# Side-chain edits in a minibinder against a carboxymuconolactone decarboxylase-like protein

The target was a bacterial carboxymuconolactone decarboxylase-like domain-containing protein.

Target sequence: MPLIRTISPETATGEIAELYKHIIALRGRVPNSSQIWSISPELYKQQLNFIDYYMTHKTLSAPLLACVRLLVSSNTNCQYCIDFNTALLVNLMGWQMDDVAHLKQTQQSPKLSEKENKMLTFVLKSVKNCKKADVADLNALRALGWDDADILDAVQHGARMSAIDVILNTFDVELDTVL

Starting binder sequence: MTEQNKKILKNIRSFFENKFKKLDKKDVDFVYFQALWLLNQIISTDDSEEVKKEAKEVKKLVEKYVKEYDKKN

Folding the sequences together gives this model.
Amino acid sequence: MPLIRTISPETATGEIAELYKHIIALRGRVPNSSQIWSISPELYKQQLNFIDYYMTHKTLSAPLLACVRLLVSSNTNCQYCIDFNTALLVNLMGWQMDDVAHLKQTQQSPKLSEKENKMLTFVLKSVKNCKKADVADLNALRALGWDDADILDAVQHGARMSAIDVILNTFDVELDTVL
Amino acid sequence: MTEQNKKILKNIRSFFENKFKKLDKKDVDFVYFQALWLLNQIISTDDSEEVKKEAKEVKKLVEKYVKEYDKKN
């Protein structure tokens, strides 16, 4: 159980019950990570909108985004998020555990394109160091065909994953799965 | 994205055909959530109508497997 009060799908009423119905209709279930926001409905709505934005993203692929989340969460030691994104890559996207180990070790993967690997490296560097970007790095991304909106969106995804990791770690959110 | 998504759809189909039945309820709920997440993303973002159609078919298959699991467990 997490260290703060949450409202379960089984007992929810009012606004939270309506949010849970929406999540279930679109996503089938309400994961433990989602329930941590249940006592703050306005923050919950913001979290859901953030997720939905990336679910419709036309240039940042699902494997790239999973790698961003996995590497950011490996740096923050958020086991929930490490397991979530490892399972997504391995169970559903066809990666092997050796591919995940290689990704963690090298912060790149032959399963991603050169274009995607360059973005992954830039996002991870940005989230870790939190300082002015190297203009040469930005120009390299642009030369590979990333526009500035994509670069912003990718860095934002990594930054938001780090913030989510703070919440999940602080309140000891339970794992949804065992790999 | 299209070739990557074709591989993902093939893998999702294989997972639900081969490994899904061995999961307990907590793991079923988790993998269902992740499968719908990924399938909805492909449906929303892939430029290929053929890939989107296949993703919708895989989504129906996944929903069927989960319904059958819930009836038996």

All structures and binding effects described here were predicted by computation rather than measured in a laboratory.

## Trial 1: Asn11Ser

Asn11Ser, in the binder's first helix, was predicted to leave affinity about the same as in the starting design, which served as the template. Asn11 hydrogen-bonded to the backbone of target Asn91 and Leu92. The shorter serine bonded to the backbone of target Gly94 instead and still touched Met93, an exchange that may have compensated for the loss. The edit was not retained.

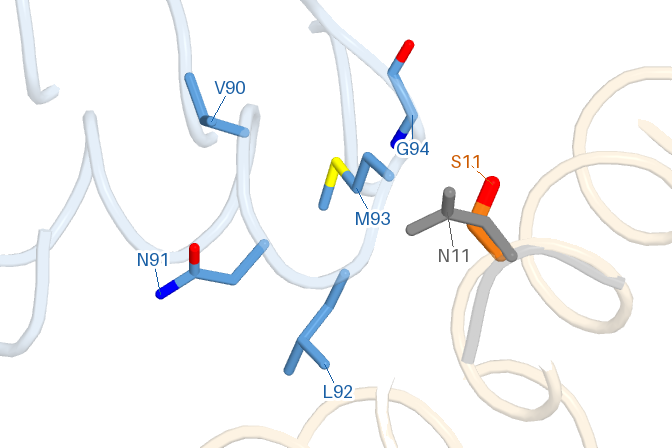
Asn11Ser beside target Asn91, Leu92, Met93 and Gly94, with the old side chain in gray, the new one in orange and target residues in blue. The close-ups each come from a single predicted structure, whose polar contacts are dashed; only those that persist from model to model count as bonds in the text.

## Trial 2: Phe16Ile

Phe16Ile, also in the first helix, was computed to be neutral. The phenylalanine only grazed target Leu92, and isoleucine made no consistent contact with the target, so there was apparently little to lose. The template kept Phe16.

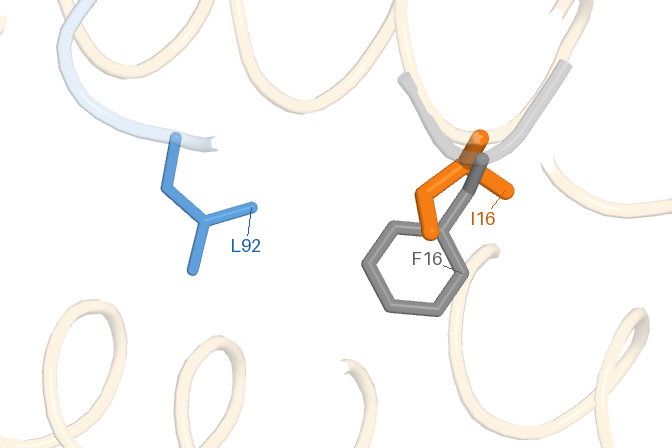
Phe16Ile, shown with target Leu92.

## Trial 3: Ile12Val

No appreciable change in affinity was expected from Ile12Val. Both branched hydrophobic side chains reached from the first helix to target Leu92, suggesting that the extra carbon of isoleucine was dispensable. Ile12 stayed.

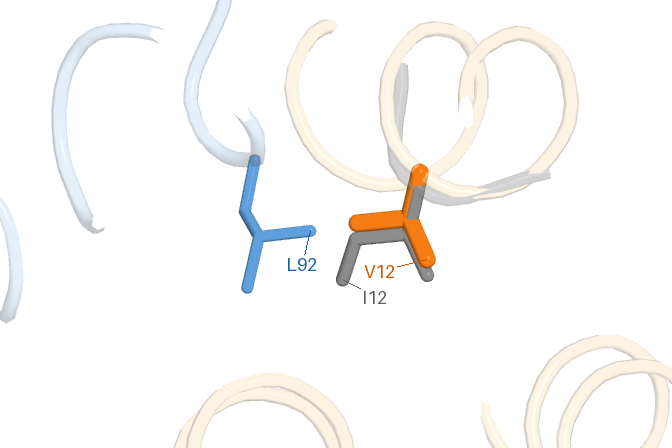
Ile12Val next to target Leu92.

## Trial 4: Leu36Asp

In the binder's second helix, Leu36Asp had little predicted effect on the complex. Leucine lay against target Arg27, whereas aspartate only brushed Leu26 and Arg27 and formed no salt bridge. Binder Tyr32 and Phe33 also lost contact with target Gly28 and Arg27, respectively. The contacts do not explain why these losses were tolerated. The template was unchanged.

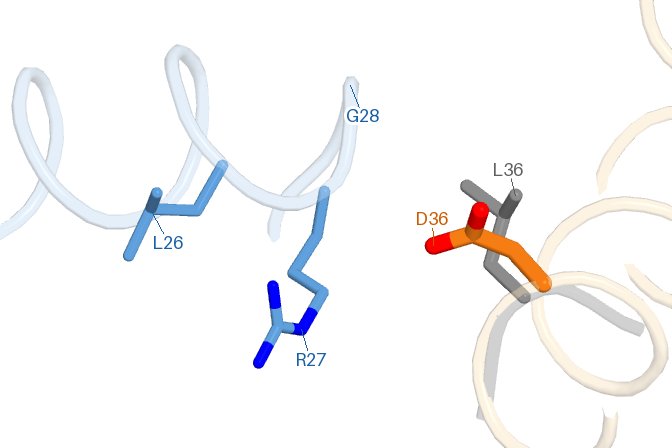
Leu36Asp near target Leu26, Arg27 and Gly28.

## Trial 5: Met1Thr

Met1Thr, at the binder's N-terminus, was predicted to destabilize the complex. The long, flexible methionine rested along the target loop from Lys58 to Ser61, and threonine, probably too short, found no lasting hold. Binder Asn11 also lost its hydrogen bonds to target Asn91 and Leu92, and binder Ser44 its contact with target Thr56. Met1 was kept.

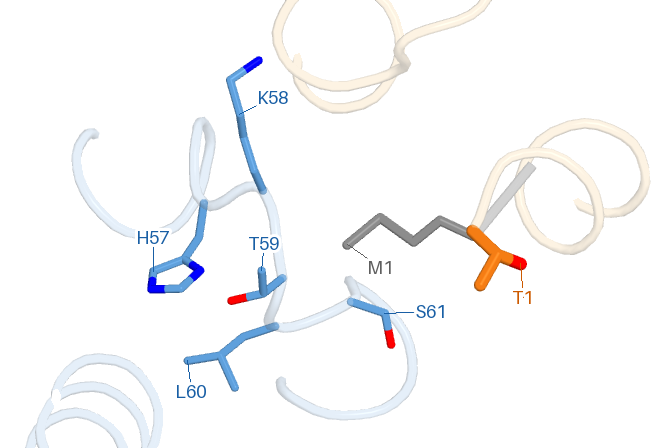
Met1Thr alongside the target segment from His57 to Ser61.

## Trial 6: Trp37Asp

Trp37Asp, in the second helix, was computed to be favorable. Tryptophan had lain against target Ile51 and Phe84. Aspartate gave up that hydrophobic contact, but formed a salt bridge with target Arg27 and touched Met55. Binder Ser44 meanwhile traded its contact with target Thr56 for a hydrogen bond to the Met55 backbone.

The charge pairing probably outweighed the loss of the large ring. Placement seemed to matter, since an aspartate at neighboring position 36 had produced neither a salt bridge nor a gain. This design became the template.

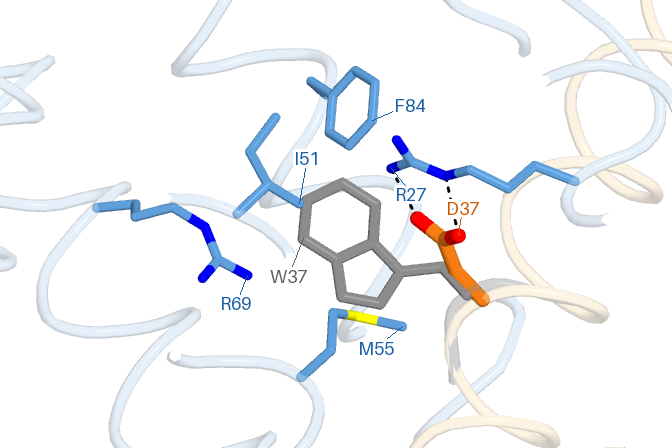
Trp37Asp among target Arg27, Ile51, Met55, Arg69 and Phe84.

## Trial 7: Gln4Glu

The first-helix edit Gln4Glu was expected neither to enhance nor to reduce affinity. Glutamine and glutamate are close in shape, and both touched target Pro63. The added charge gained no partner, and the edit was set aside.

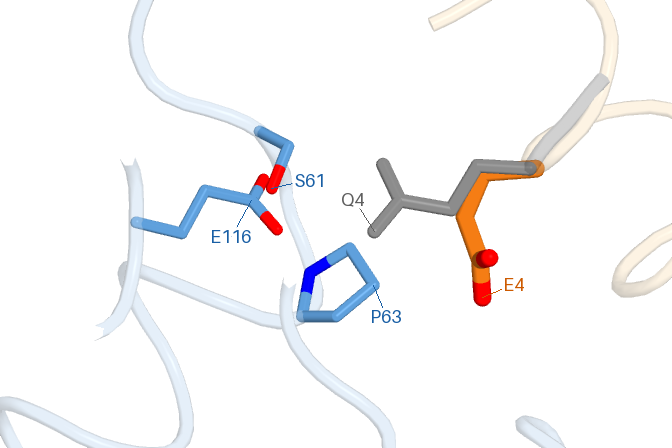
Gln4Glu with target Ser61, Pro63 and Glu116.

## Trial 8: Thr45Ser

A large loss of affinity was predicted for Thr45Ser, in the second helix. Threonine sat against target Thr56, while serine, lacking the methyl group, made only a glancing contact with Lys58. Binder Met1 lost contact with target Lys58 and Leu60, and binder Asp46 came to rest on Lys58. Farther away, binder Asn11 exchanged its backbone partner, target Asn91, for Met93.

Such scattered changes suggested that the methyl group helped seat the binder as a whole. The template retained Thr45.

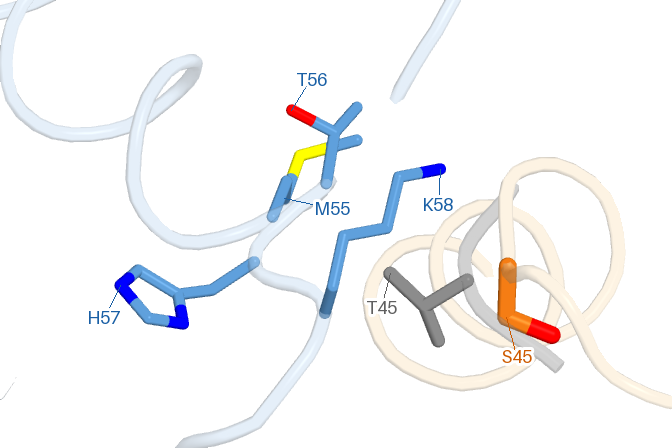
Thr45Ser beside target Met55, Thr56, His57 and Lys58.

## Trial 9: Ala35Val

Ala35Val, in the same helix, was computed to be strongly unfavorable. Alanine scarcely reached target Leu92, whereas valine pressed against it, and binder Leu38 now did too. However, binder Asn11 lost its hydrogen bonds to target Asn91 and Leu92 and its contact with Gly94.

The added bulk may have wedged the first helix away from the target, at a cost that the extra hydrophobic contact could not repay. The edit was discarded.

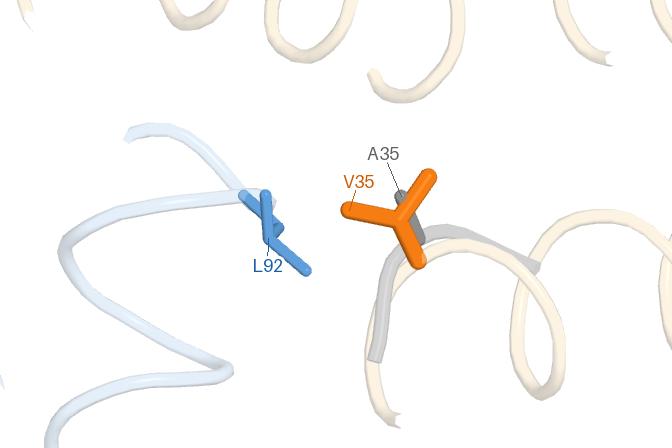
Ala35Val facing target Leu92.

## Trial 10: Val31Ile

With Val31Ile, one helical turn earlier, the predicted stability of the complex hardly moved. Valine touched target Leu92, and isoleucine kept that contact while extending to Asn91. This position evidently had room for a larger side chain, though filling it brought no clear benefit. Val31 remained.

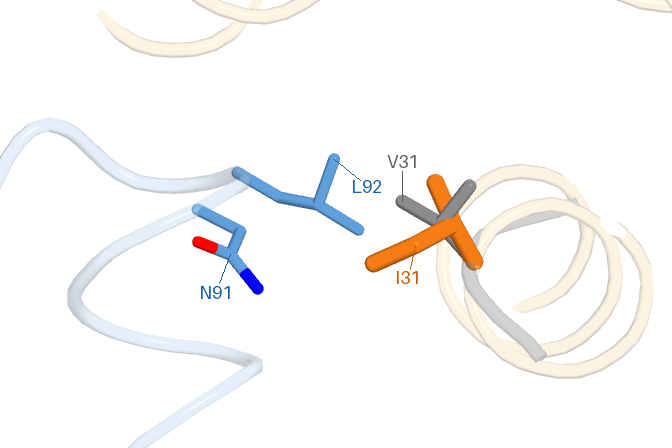
Val31Ile near target Asn91 and Leu92.

## Trial 11: Gln41Met

Gln41Met, in the second helix, was computed to make no real difference. Both side chains lay against target Met55 and Ala62, and binder Phe15 gained a contact with target Leu92. Glutamine made no hydrogen bond to the target in this template, which may be why a nonpolar residue of similar length served equally well. The edit was not adopted.

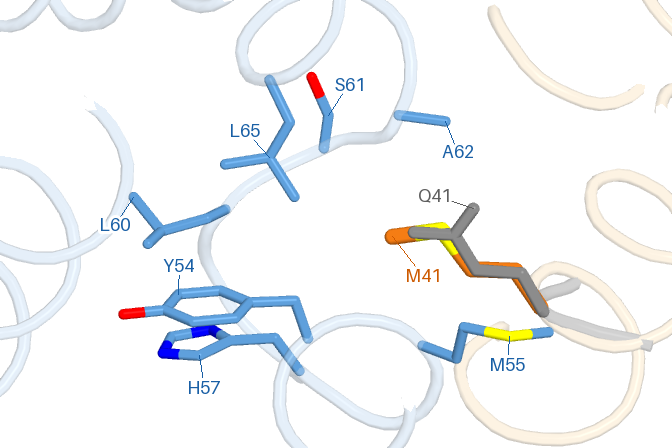
Gln41Met with target residues including Tyr54, Met55, Ala62 and Leu65.

## Trial 12: Asp27Gln

Asp27Gln, near the start of the second helix, was expected to enhance affinity. Aspartate had touched Val178 in the target's C-terminal loop, and the longer glutamine settled against Thr177 instead. The edit also removed a negative charge from the vicinity of target Asp176. Either a better fit or reduced repulsion could have accounted for the gain. The edit joined Trp37Asp in the template.

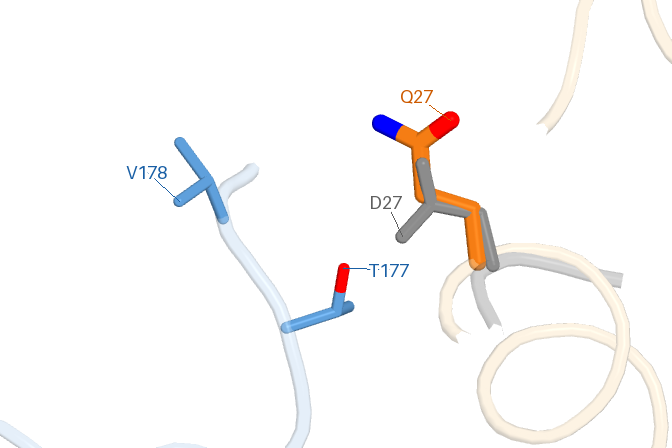
Asp27Gln beside target Thr177 and Val178.

## Trial 13: Tyr32Ile

Tyr32Ile, farther along that helix, was predicted to destabilize the complex. Isoleucine touched target Gly28 and Arg29, as tyrosine had, and binder Phe15 picked up a contact with target Leu92, but binder Gln27 lost its hold on target Thr177. A flat aromatic ring may have covered the glycine and arginine better than a branched side chain, although the contacts did not establish this. Tyr32 was retained.

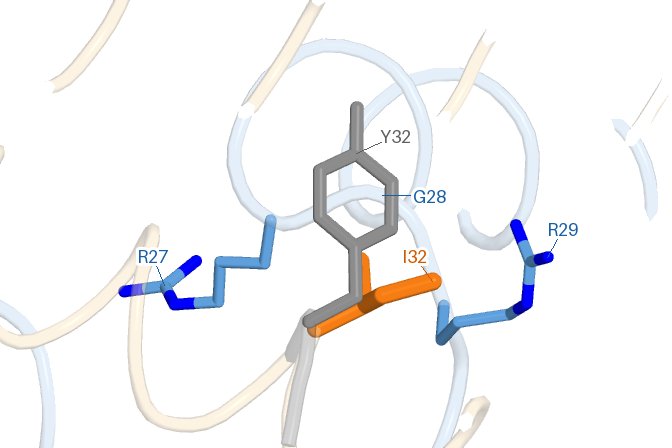
Tyr32Ile with target Arg27, Gly28 and Arg29.

## Trial 14: Asn11Ser

Repeated on the current template, Asn11Ser was again computed to be neutral. Serine replaced the hydrogen bonds to the backbone of target Asn91 and Leu92 with one to Gly94 and touched Met93, while binder Phe15 gained contact with Leu92. Either small polar residue appeared able to engage this stretch of backbone. The template kept asparagine.

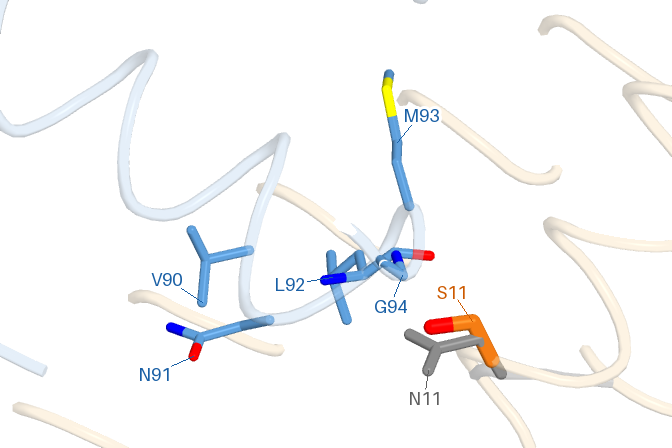
Asn11Ser alongside the target segment from Val90 to Gly94.

## Trial 15: Phe30Gln

Expected affinity was essentially unchanged by Phe30Gln, in the second helix. The phenylalanine contacted target Phe84, Ala87, Asp176 and Thr177. Glutamine kept only Phe84 of these and reached Leu179, while binder Phe33 lost contact with target Arg29. Why so well-surrounded a ring could be spared was not evident from the contacts. The edit was not carried forward.

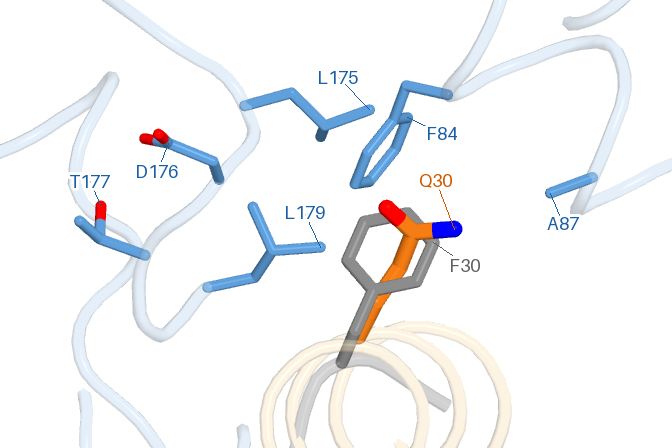
Phe30Gln among target Phe84, Ala87, Asp176, Thr177 and Leu179.

## The resulting design

The best design was the template from trial 12, carrying Trp37Asp and Asp27Gln. It was predicted to form a far more favorable complex than the starting binder, and its interface was modelled with confidence.

Final binder sequence: MTEQNKKILKNIRSFFENKFKKLDKKQVDFVYFQALDLLNQIISTDDSEEVKKEAKEVKKLVEKYVKEYDKKN

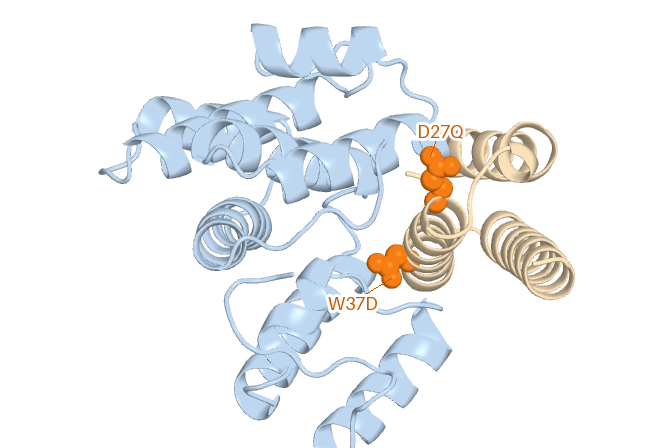
The whole final complex, with the target in pale blue, the binder in pale orange and the side chains changed by Trp37Asp and Asp27Gln as orange spheres.

## What this target wants from a binder

The binder's second helix carried most of the modelled interface. The predictions favored aspartate at position 37, paired with target Arg27, and glutamine over aspartate at position 27, beside target Thr177. They also favored the aromatic Tyr32 against target Gly28 and Arg29, the methyl-bearing Thr45 against target Thr56, and the small Ala35 opposite target Leu92. Outside that helix, the long Met1 was preferred along the target's Lys58 to Ser61 loop.

Binder position 11 accepted asparagine or serine, each hydrogen-bonding to the target backbone between Asn91 and Gly94. Positions 12 and 31 accepted valine or isoleucine against target Leu92, and positions 4, 16, 30, 36 and 41 each tolerated the substitution tried.

Other contacts went untested. Binder Phe33 lay against target Arg27, Arg29, Pro31 and Phe84, and binder Gln34 and Asn40 hydrogen-bonded to the backbone of target Phe84 and Leu26, respectively. Binder Asp29 and Asp70 formed salt bridges with target Arg29, which also had the like charge of binder Lys25 nearby.

The predictions argued most strongly against adding bulk at position 35 or removing the methyl group at position 45, and also against shortening Met1 or replacing the ring of Tyr32. Each of those edits disturbed contacts elsewhere, so the side chains favored against this target were those that suited their own site while preserving the fit of the rest of the binder.